The target is a DUF2442 domain-containing protein from a Gammaproteobacteria bacterium, and the binder is a nanobody (VHH).

Target sequence: MDETLIWRQCTDASERPMWCLLERIETSSITCTQGVYVIWHGGDEPETVRVGQAFFQPLAETLEALRGDEEVLAFRANGLFVTWAEVADAHKLDGVERYLGDRLEPLLGRRLAADPIEVNLPWGDE

Starting nanobody: QVQLVESGGGLVQVGGSLRLSCVVSGSFHSVESIGWYRQAPGKRREMVADISGAGTADYAGSVKGRFTISRDNAKKTSYLQMNNVKPEDTGVYYCRLETSRSYWGQGTQVTVSS

In silico complex, binder last:
């Protein structure tokens, strides 16, 4: 484990932790500026739709753009969920994204050529 | 729609300095790099400097040690600091944002005079 990330969650009406819906996150309240994200759908066999990083713009704006991305929205029928985590050291962004891509096998995007940096997964180490 | 606007070009004397800026606007994600290219009259567009998510800057050999690329992520802006400019640095300088596709600015002219 090269880094330990804090994967952000939302709360339900009873204030219990739940994974955020991409369409309903309040991006203006996201304070971390650089980090990584994971998007997945909630179909019969849930799959990771996309992983990525916030580089060259704040994380909030990256997530806002993803909410309108037609390739991502193609998976919305069963719900689109999102989590994100701050990565304070920008030099680690590519490695963390690479590791997440290797482990989660997202349906969209491509694998970076960076050396992977091991992190905890949003759902824990299964 | 993504737009890139370069600024800061102009006339500069040999040995002088100039700072270029590129402001990116619009809705985008999955940025792989932000960089600067240039094109002199009668020549092909060539890479000058590029910076990726790893934060590593890469430079053309002809500008290494004289030019510095930097960025301000909050402002979605890249800078190219050009020091000790030479006549061969004359050209139109373009900003490039690389995502799943390439986005280019319209360019800013830099002219180095003796």
């Amino acid at each position: 484990m090269d880094e330990t990330l804090i994967w952000r969650q939302c709360t339900d009406a009873s204030e219990r932790p739940m994974w955020c819906l991409l369409e309903r996150i309040e991006t203006s309240s996201i304070t971390c500026t650089q980090g990584v994200y994971v998007i997945w759908h909630g179909g019969d066999e849930p799959e990771t739709v996309r992983v990525g990083q916030a580089f060259f713009q704040p994380l909030a704006e990256t997530l806002e753009a993803l909410r309108g991305d037609e390739e991502v929205l193609a998976f919305r029928a069963n719900g689109l969920f999102v989590t994100w985590a701050e990565v304070a050291d920008a030099h680690k962004l590519d490695g963390v994204e690479r590791y997440l891509g290797d482990r989660l096998e997202p349906l969209l995007g491509r694998r970076l050529a960076a050396d992977p940096i091991e992190v905890n997964l949003p759902w824990g180490d299964e | 729609q993504v737009q890139l606007v370069e600024s800061g070009g102009g006339l500069v004397q040999v040995g002088g300095s100039l700072r270029l800026s590129c402001v990116v606007s619009g809705s985008f994600h999955s940025v792989e790099s932000i960089g600067w290219y240039r094109q002199a009259p009668g020549k092909r567009r060539e890479m000058v400097a590029d910076i990726s998510g790893a934060g590593t800057a890469d430079y053309a050999g002809s500008v290494k040690g004289r030019f510095t690329i930097s960025r301000d992520n909050a402002k979605k802006t890249s800078y190219l600091q050009m020091n000790n400019v030479k006549p061969e640095d004359t050209g139109v300088y373009y900003c490039r944002l690389e995502t799943s596709r390439s986005y280019w600015g319209q360019g800013t002219q830099v002219t180095v005079s003796s």

The site centres on a target loop bearing two aromatic residues, Phe55 and Phe56, followed by Gln57. Around it lie the basic Arg50 on a strand, a loop containing Arg110, Arg111 and Leu112, and helices carrying the acidic Glu61, Asp69, Glu71 and Asp94.

The starting nanobody surrounds target Phe56 with Phe28 and Ile34 from its first binding loop, CDR1, together with Leu97 from CDR3 and the framework residues Val24, Arg71, Asn73 and Ser78. Numbering runs sequentially along each chain and follows no antibody scheme.

All structures and binding effects here are computed estimates that only experiments could confirm. Each trial mutates the best nanobody so far, called the parent sequence, and is compared with it.

Q: What does Ser52Glu do in CDR2?

A: It ranks worse and is dropped. Ser52 only grazes target Phe55 and Asp94, while glutamate makes just a faint contact with target Arg110. Binder Phe28 and His29 also lose contacts, although Asn73 gains one. An acid may be unwelcome so near the target's Asp94.

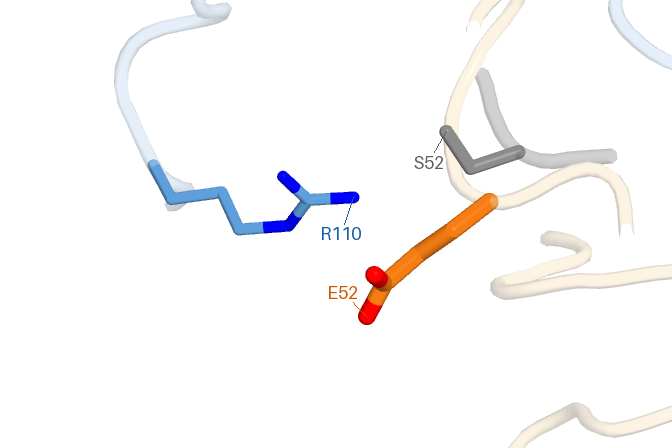
Ser52Glu beside target Arg110, with the old binder overlaid on the new pose; close-ups show old side chains in gray, new ones in orange and target residues in blue. Each close-up shows one of several predicted models, with close polar atoms joined by dashes; only those that persist from model to model count as bonds in the text.

Q: How do Glu32Arg and Ser33Asn in CDR1 fare together with Ser52Thr in CDR2?

A: The combination ranks better and becomes the parent sequence. Glu32 gives up a salt bridge with target Arg110, but the new arginine hydrogen-bonds to that residue's backbone and rests against target Leu112. Thr52 gains a hydrogen bond to target Asp94, perhaps because branching holds its hydroxyl in place. Position 33 still only brushes target Phe55. No single mutation can take the credit.

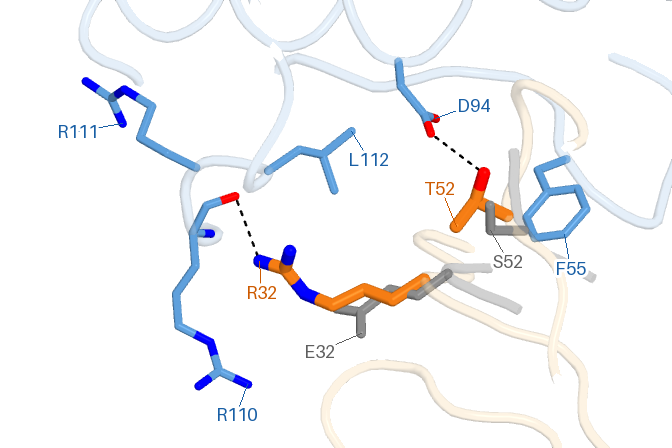
Glu32Arg and Ser52Thr with target Phe55, Asp94 and Arg110 to Leu112.

Q: What happens when Ile34Val removes one carbon from CDR1?

A: The predicted effect is positive, and valine is kept. Isoleucine lies against target Phe56, whereas valine meets both Phe55 and Phe56, even as binder Arg71 loses its Phe55 contact. The smaller side chain may let the two rings settle more comfortably.

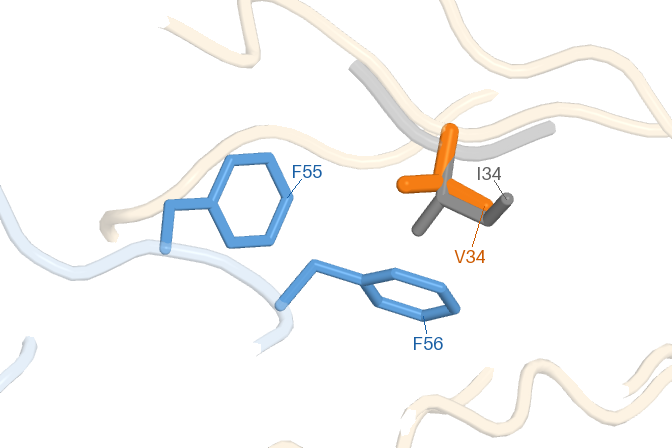
Ile34Val beside target Phe55 and Phe56.

Q: Arg32Lys exchanges one positive CDR1 residue for another. How does it compare?

A: It underperforms in silico, so arginine stays. Arg32 in the parent sequence hydrogen-bonds to the backbone of target Arg110 and Arg111 and lies against Arg110 and Leu112. Lysine merely skims target Phe55, and the bond from binder Thr52 to target Asp94 disappears too. Arginine's flat guanidinium group, with its several hydrogen-bond donors, probably matters more than charge alone.

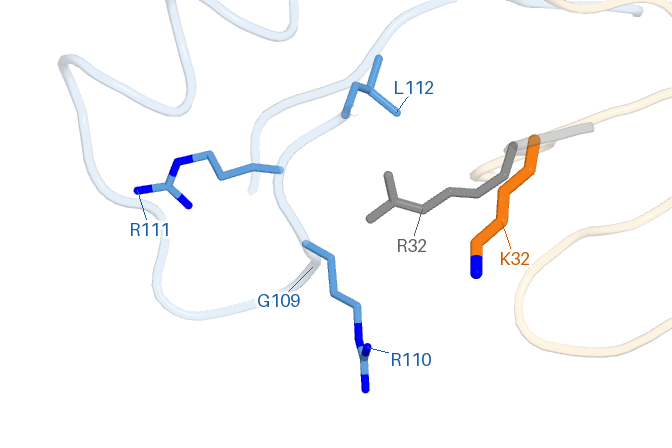
Arg32Lys with the target loop from Gly109 to Leu112.

Q: And Val34Leu, another hydrophobic exchange in CDR1?

A: It ranks far worse, and valine remains. Leucine keeps target Phe56 but loses Phe55, which returns to binder Arg71. Hydrogen bonds from binder Thr52 to target Asp94 and from binder Asn73 to the Phe56 backbone are lost. Since valine beats both larger residues, space here appears tight, and leucine's different branching may disturb its neighbours.

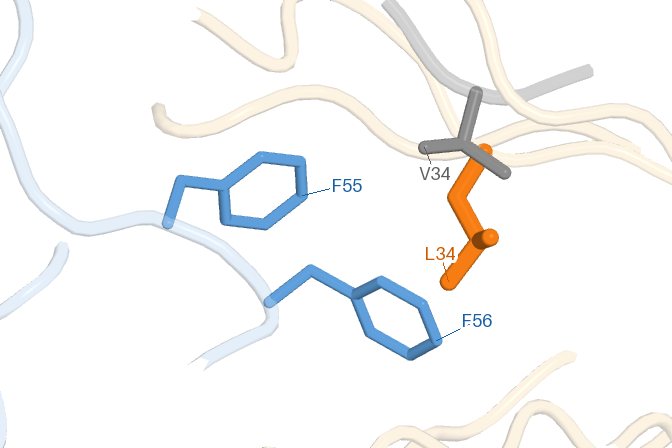
Val34Leu next to target Phe55 and Phe56.

Q: What comes of adding a hydroxyl in CDR1 with Phe28Tyr?

A: The predicted effect is strongly negative, and the mutation is discarded. Phe28 nestles against target Phe56 and Gln57 and makes a backbone hydrogen bond to Gln57. With tyrosine, the nanobody cannot be placed reliably, so its contacts are unknown. The hydroxyl may lack room or a polar partner.

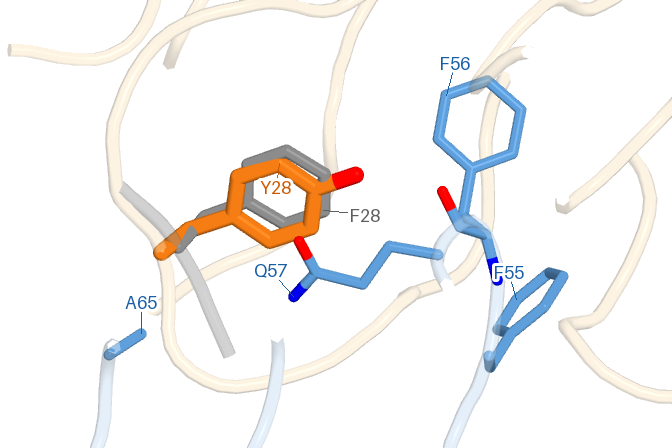
Phe28Tyr overlaid on the earlier pose, with target Phe55, Phe56, Gln57 and Ala65.

Q: Suppose all three loops change at once, through Phe28Leu, Thr52Asn and Leu97Tyr?

A: This variant ranks far worse and is set aside. In the parent sequence, Phe28 and Leu97 both touch target Phe56, and Thr52 bonds to target Asp94. No dependable arrangement emerges for the variant. Reshaping two sides of the pocket around Phe56 could be responsible, but this trial cannot separate the mutations.

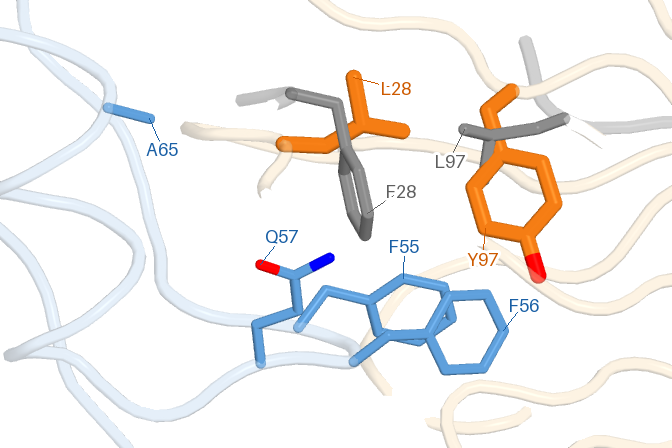
Phe28Leu and Leu97Tyr with target Phe55, Phe56, Gln57 and Ala65.

Q: What about Phe28Leu and Val34Gly in CDR1, joined by Gly53Ala in CDR2?

A: Together they underperform by a wide margin in silico, and none is kept. The CDR1 mutations remove hydrophobic surface that meets the target's aromatic pair. Alanine adds bulk where binder Gly53 lightly touches target Gln53, Phe55, Ala90, Leu93 and Asp94. The modelled complex is uncertain, so cavities and crowding are only possible explanations.

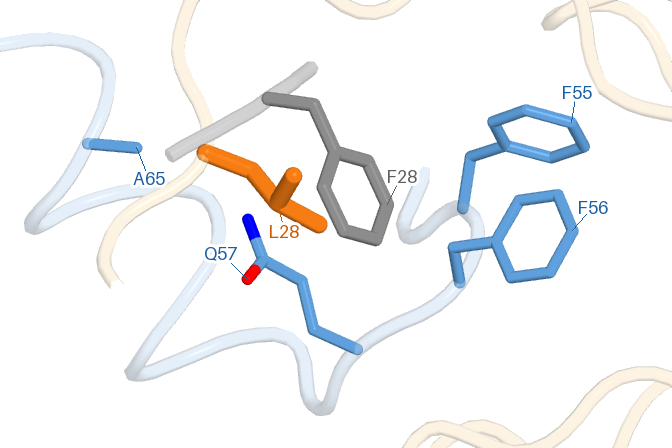
Phe28Leu near target Phe55, Phe56, Gln57 and Ala65.

Q: Where do Arg32Gly and Asn33Thr in CDR1, plus Ala54Gly in CDR2, leave the design?

A: It ranks far worse, leaving the parent sequence unchanged. Gly32 lacks the side chain that reaches the target's Arg110 loop, and Gly54 lacks the methyl of an alanine that sits against target His91 and Asp94. Asn33 has little contact to lose. Two glycines may also loosen the loops, though there is no trustworthy pose to check.

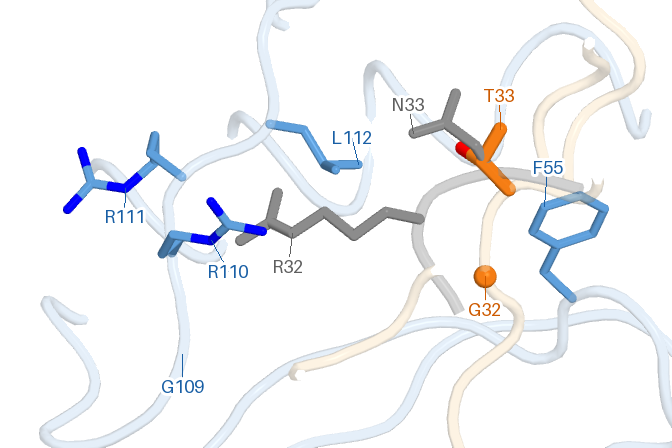
Arg32Gly and Asn33Thr overlaid on the earlier pose, with target Phe55 and Gly109 to Leu112.

Q: How does CDR1 respond to the positive charge of Phe28Lys?

A: The predicted effect is sharply negative, so phenylalanine stays. The ring that meets target Phe56 and Gln57 is gone, and the nanobody finds no well-defined position. A flexible, charged chain is probably a poor substitute for a flat, nonpolar surface.

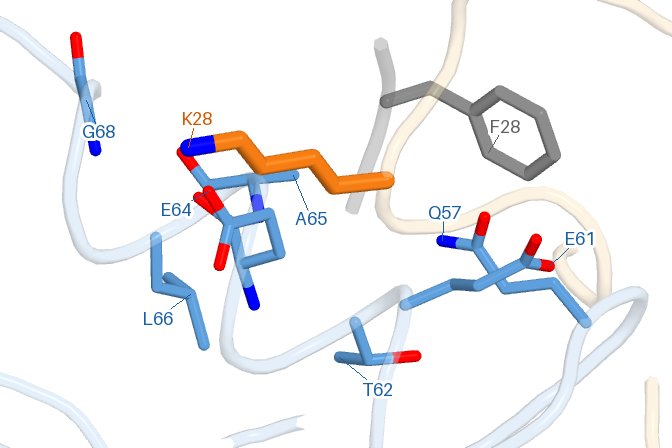
Phe28Lys overlaid on the earlier pose, with target residues including Gln57, Glu61, Ala65 and Leu66.

Q: What does Ser100Asp do in CDR3?

A: It outperforms the parent sequence in silico and is carried forward. Serine has no consistent contact with the target, while aspartate forms a salt bridge with target Arg50. It also approaches the like-charged target Glu71, but the attraction apparently outweighs that repulsion, and no existing contact is sacrificed.

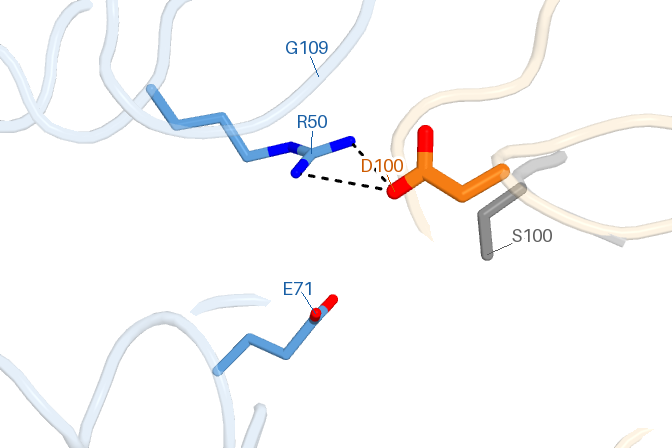
Ser100Asp with target Arg50, Glu71 and Gly109.

Q: What if Ser27Ala, Arg32Leu and Gly53Leu make CDR1 and CDR2 more hydrophobic?

A: The result ranks far worse and is not retained. Ser27 only grazes target Ala65, but leucine at 32 cannot supply arginine's side-chain hydrogen bonds, and leucine at 53 may crowd the target near Phe55 and Asp94. With the binding geometry unresolved, the share of each mutation is unknown.

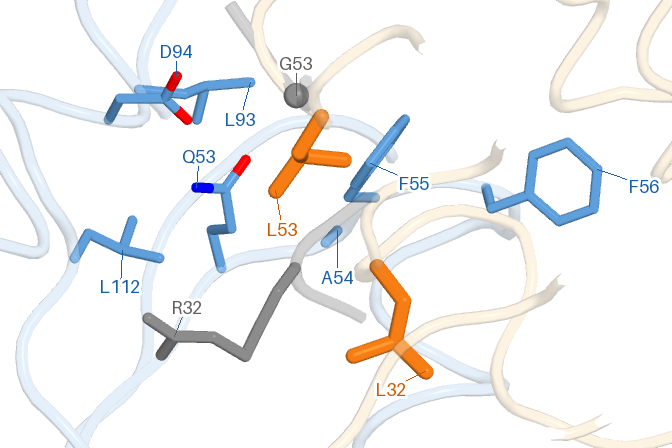
Arg32Leu and Gly53Leu overlaid on the earlier pose, with target residues including Gln53, Phe55, Asp94 and Leu112.

Q: Arg32Glu, Thr52Ser and Asp100Ser restore a starting residue in each loop. What follows?

A: The predicted effect is large and negative, so the parent sequence stands. Ser52 loses the hydrogen bond to target Asp94, and Ser100 loses the salt bridge to target Arg50. Glu32 lets go of the target's Arg110 loop without recovering its original salt bridge. Binder Ala54 and Ser78 lose contacts as well, suggesting that the replaced residues jointly steady the wider interface.

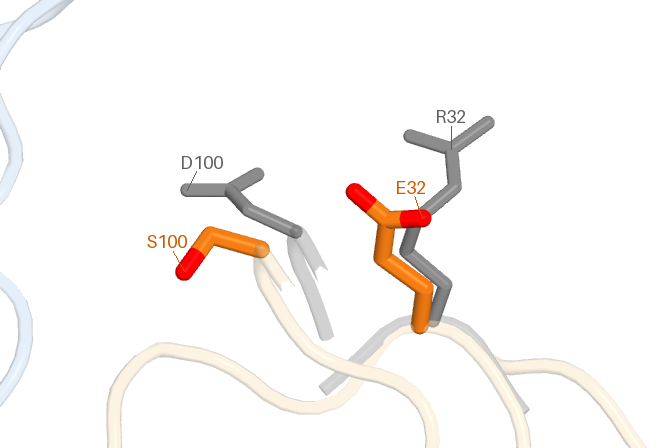
Arg32Glu and Asp100Ser, with the old binder overlaid on the new pose and no target residue near enough to draw.

Q: How does Gly53Asp fare in CDR2?

A: It ranks far worse and is rejected. Where glycine makes only light contacts, aspartate forms a salt bridge with target Arg50 and presses on target Phe55. However, the nanobody shifts. New hydrogen bonds form elsewhere, but binder Phe28 loses its bond to target Gln57, and binder His29 leaves target Arg50 and Ala65. Accommodating this side chain seems to cost more than the new contacts return.

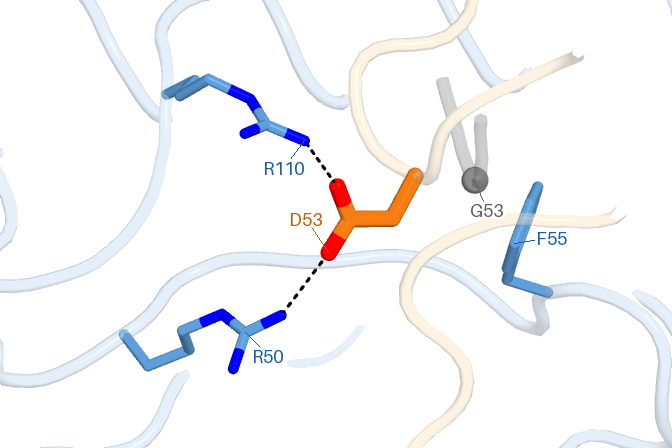
Gly53Asp with target Arg50, Phe55 and Arg110, the old binder overlaid on the new pose.

Q: What is the effect of Val31Asp in CDR1?

A: It underperforms severely in silico, and valine is retained. Val31 in the parent sequence lies against target Phe55 and Phe56, while the variant has no reliable placement. Burying a carboxylate against those rings would probably strip away its water with little compensation.

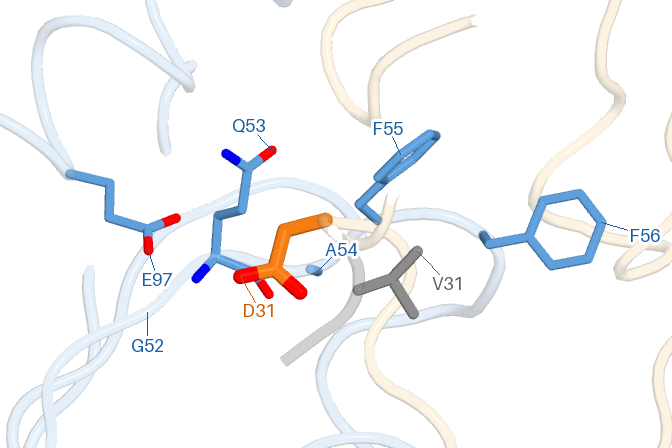
Val31Asp overlaid on the earlier pose, with target Gly52 to Phe56 and Glu97.

Q: And Ser30Asp, at the neighbouring CDR1 position?

A: It ranks worse, so serine stays. Serine's hydrogen bond to target Arg50 becomes a salt bridge, and aspartate adds hydrogen bonds to target Tyr37 and the target Gln53 backbone. Yet it also sits near the negative target Glu97. Binder Arg32 pairs with that glutamate and loses its bond to the target Arg110 backbone, while binder His29 loses contact with Arg50. Repulsion and rearrangement may outweigh the gains.

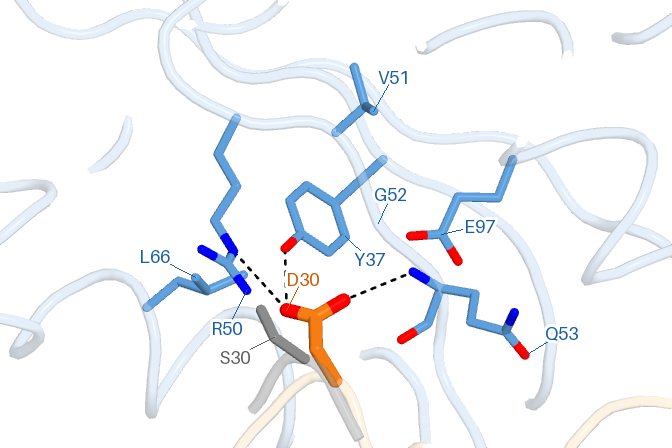
Ser30Asp with target residues including Tyr37, Arg50, Gln53 and Glu97.

Q: What happens when Asp100Gly removes a CDR3 side chain?

A: The predicted effect is strongly negative, and aspartate remains. Glycine escapes the like charge of target Glu71 but forfeits the Arg50 salt bridge, and only brushes target Arg110. Binder His29 and Arg32 rearrange as they do with Ser30Asp. This supports the value of the salt bridge, though added flexibility may contribute to the loss.

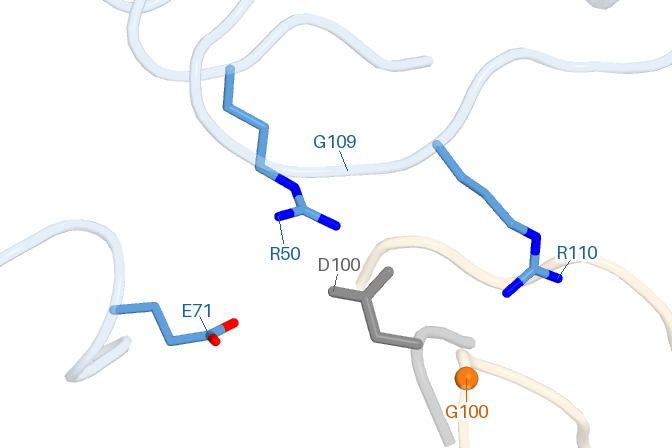
Asp100Gly with target Arg50, Glu71, Gly109 and Arg110.

Q: How does Phe28Leu behave on its own in CDR1?

A: It ranks far worse and is not adopted. Without the ring against target Phe56 and Gln57, no convincing complex is predicted. Hydrophobicity alone seems insufficient, and the tyrosine and lysine results likewise point to a need for phenylalanine's particular shape. This mutation could by itself account for the poor showing of both combinations containing it, although their other mutations need not be harmless.

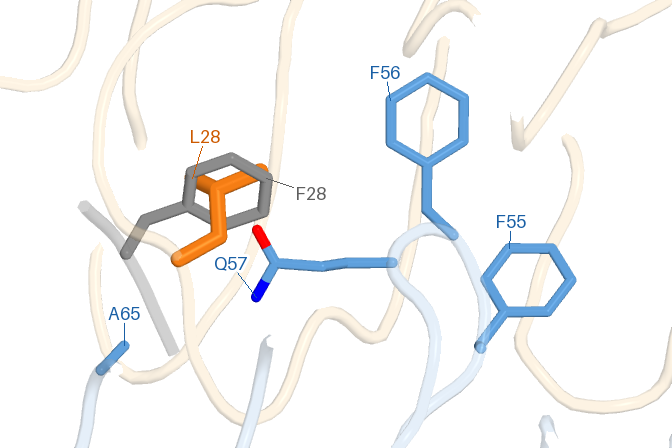
Phe28Leu beside target Phe55, Phe56, Gln57 and Ala65.

The best design overall carries Glu32Arg, Ser33Asn, Ile34Val, Ser52Thr and Ser100Asp. It ranks far better than the start, and its interface is predicted with confidence.

Final nanobody: QVQLVESGGGLVQVGGSLRLSCVVSGSFHSVRNVGWYRQAPGKRREMVADITGAGTADYAGSVKGRFTISRDNAKKTSYLQMNNVKPEDTGVYYCRLETDRSYWGQGTQVTVSS

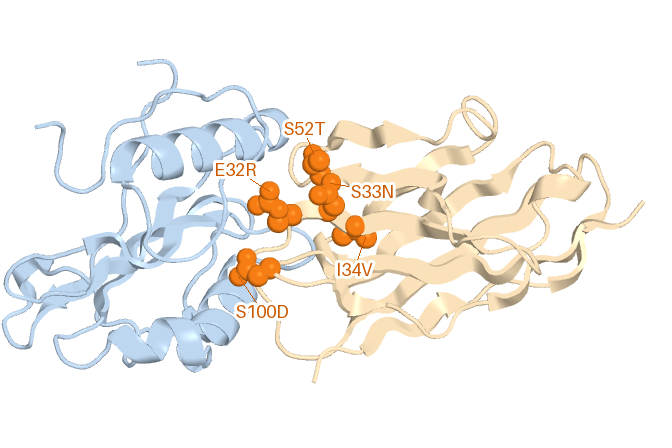
The whole final complex, with the target in pale blue, the binder in pale orange and side chains that differ from the start as orange spheres.

So what does this target want from a binder? The predictions favor a closely fitted pocket for its Phe55 and Phe56, with phenylalanine at binder position 28 and compact valines at 31 and 34. Binder Val24, Arg71, Asn73, Ser78 and Leu97 complete the enclosure of Phe56, though none is varied alone.

Around that core, they favor well-placed polar groups: arginine at 32 for the backbone of target Arg110 and Arg111, threonine at 52 for target Asp94, and serine at 30 and aspartate at 100 for target Arg50. The contributions of Thr52 and Asn33 are never isolated. In the final model, binder His29 and Ala54 also hydrogen-bond to target Asp69 and Asp94, respectively, and binder Lys76 and Glu98 form salt bridges with target Glu61 and Arg110.

The predictions argue against replacing binder Phe28, enlarging Val34, substituting lysine for Arg32, removing Asp100, or placing acids at 30, 31, 52 or 53, where glycine appears the safest choice for 53. They favor a new salt bridge when it leaves the aromatic core and the surrounding contacts intact.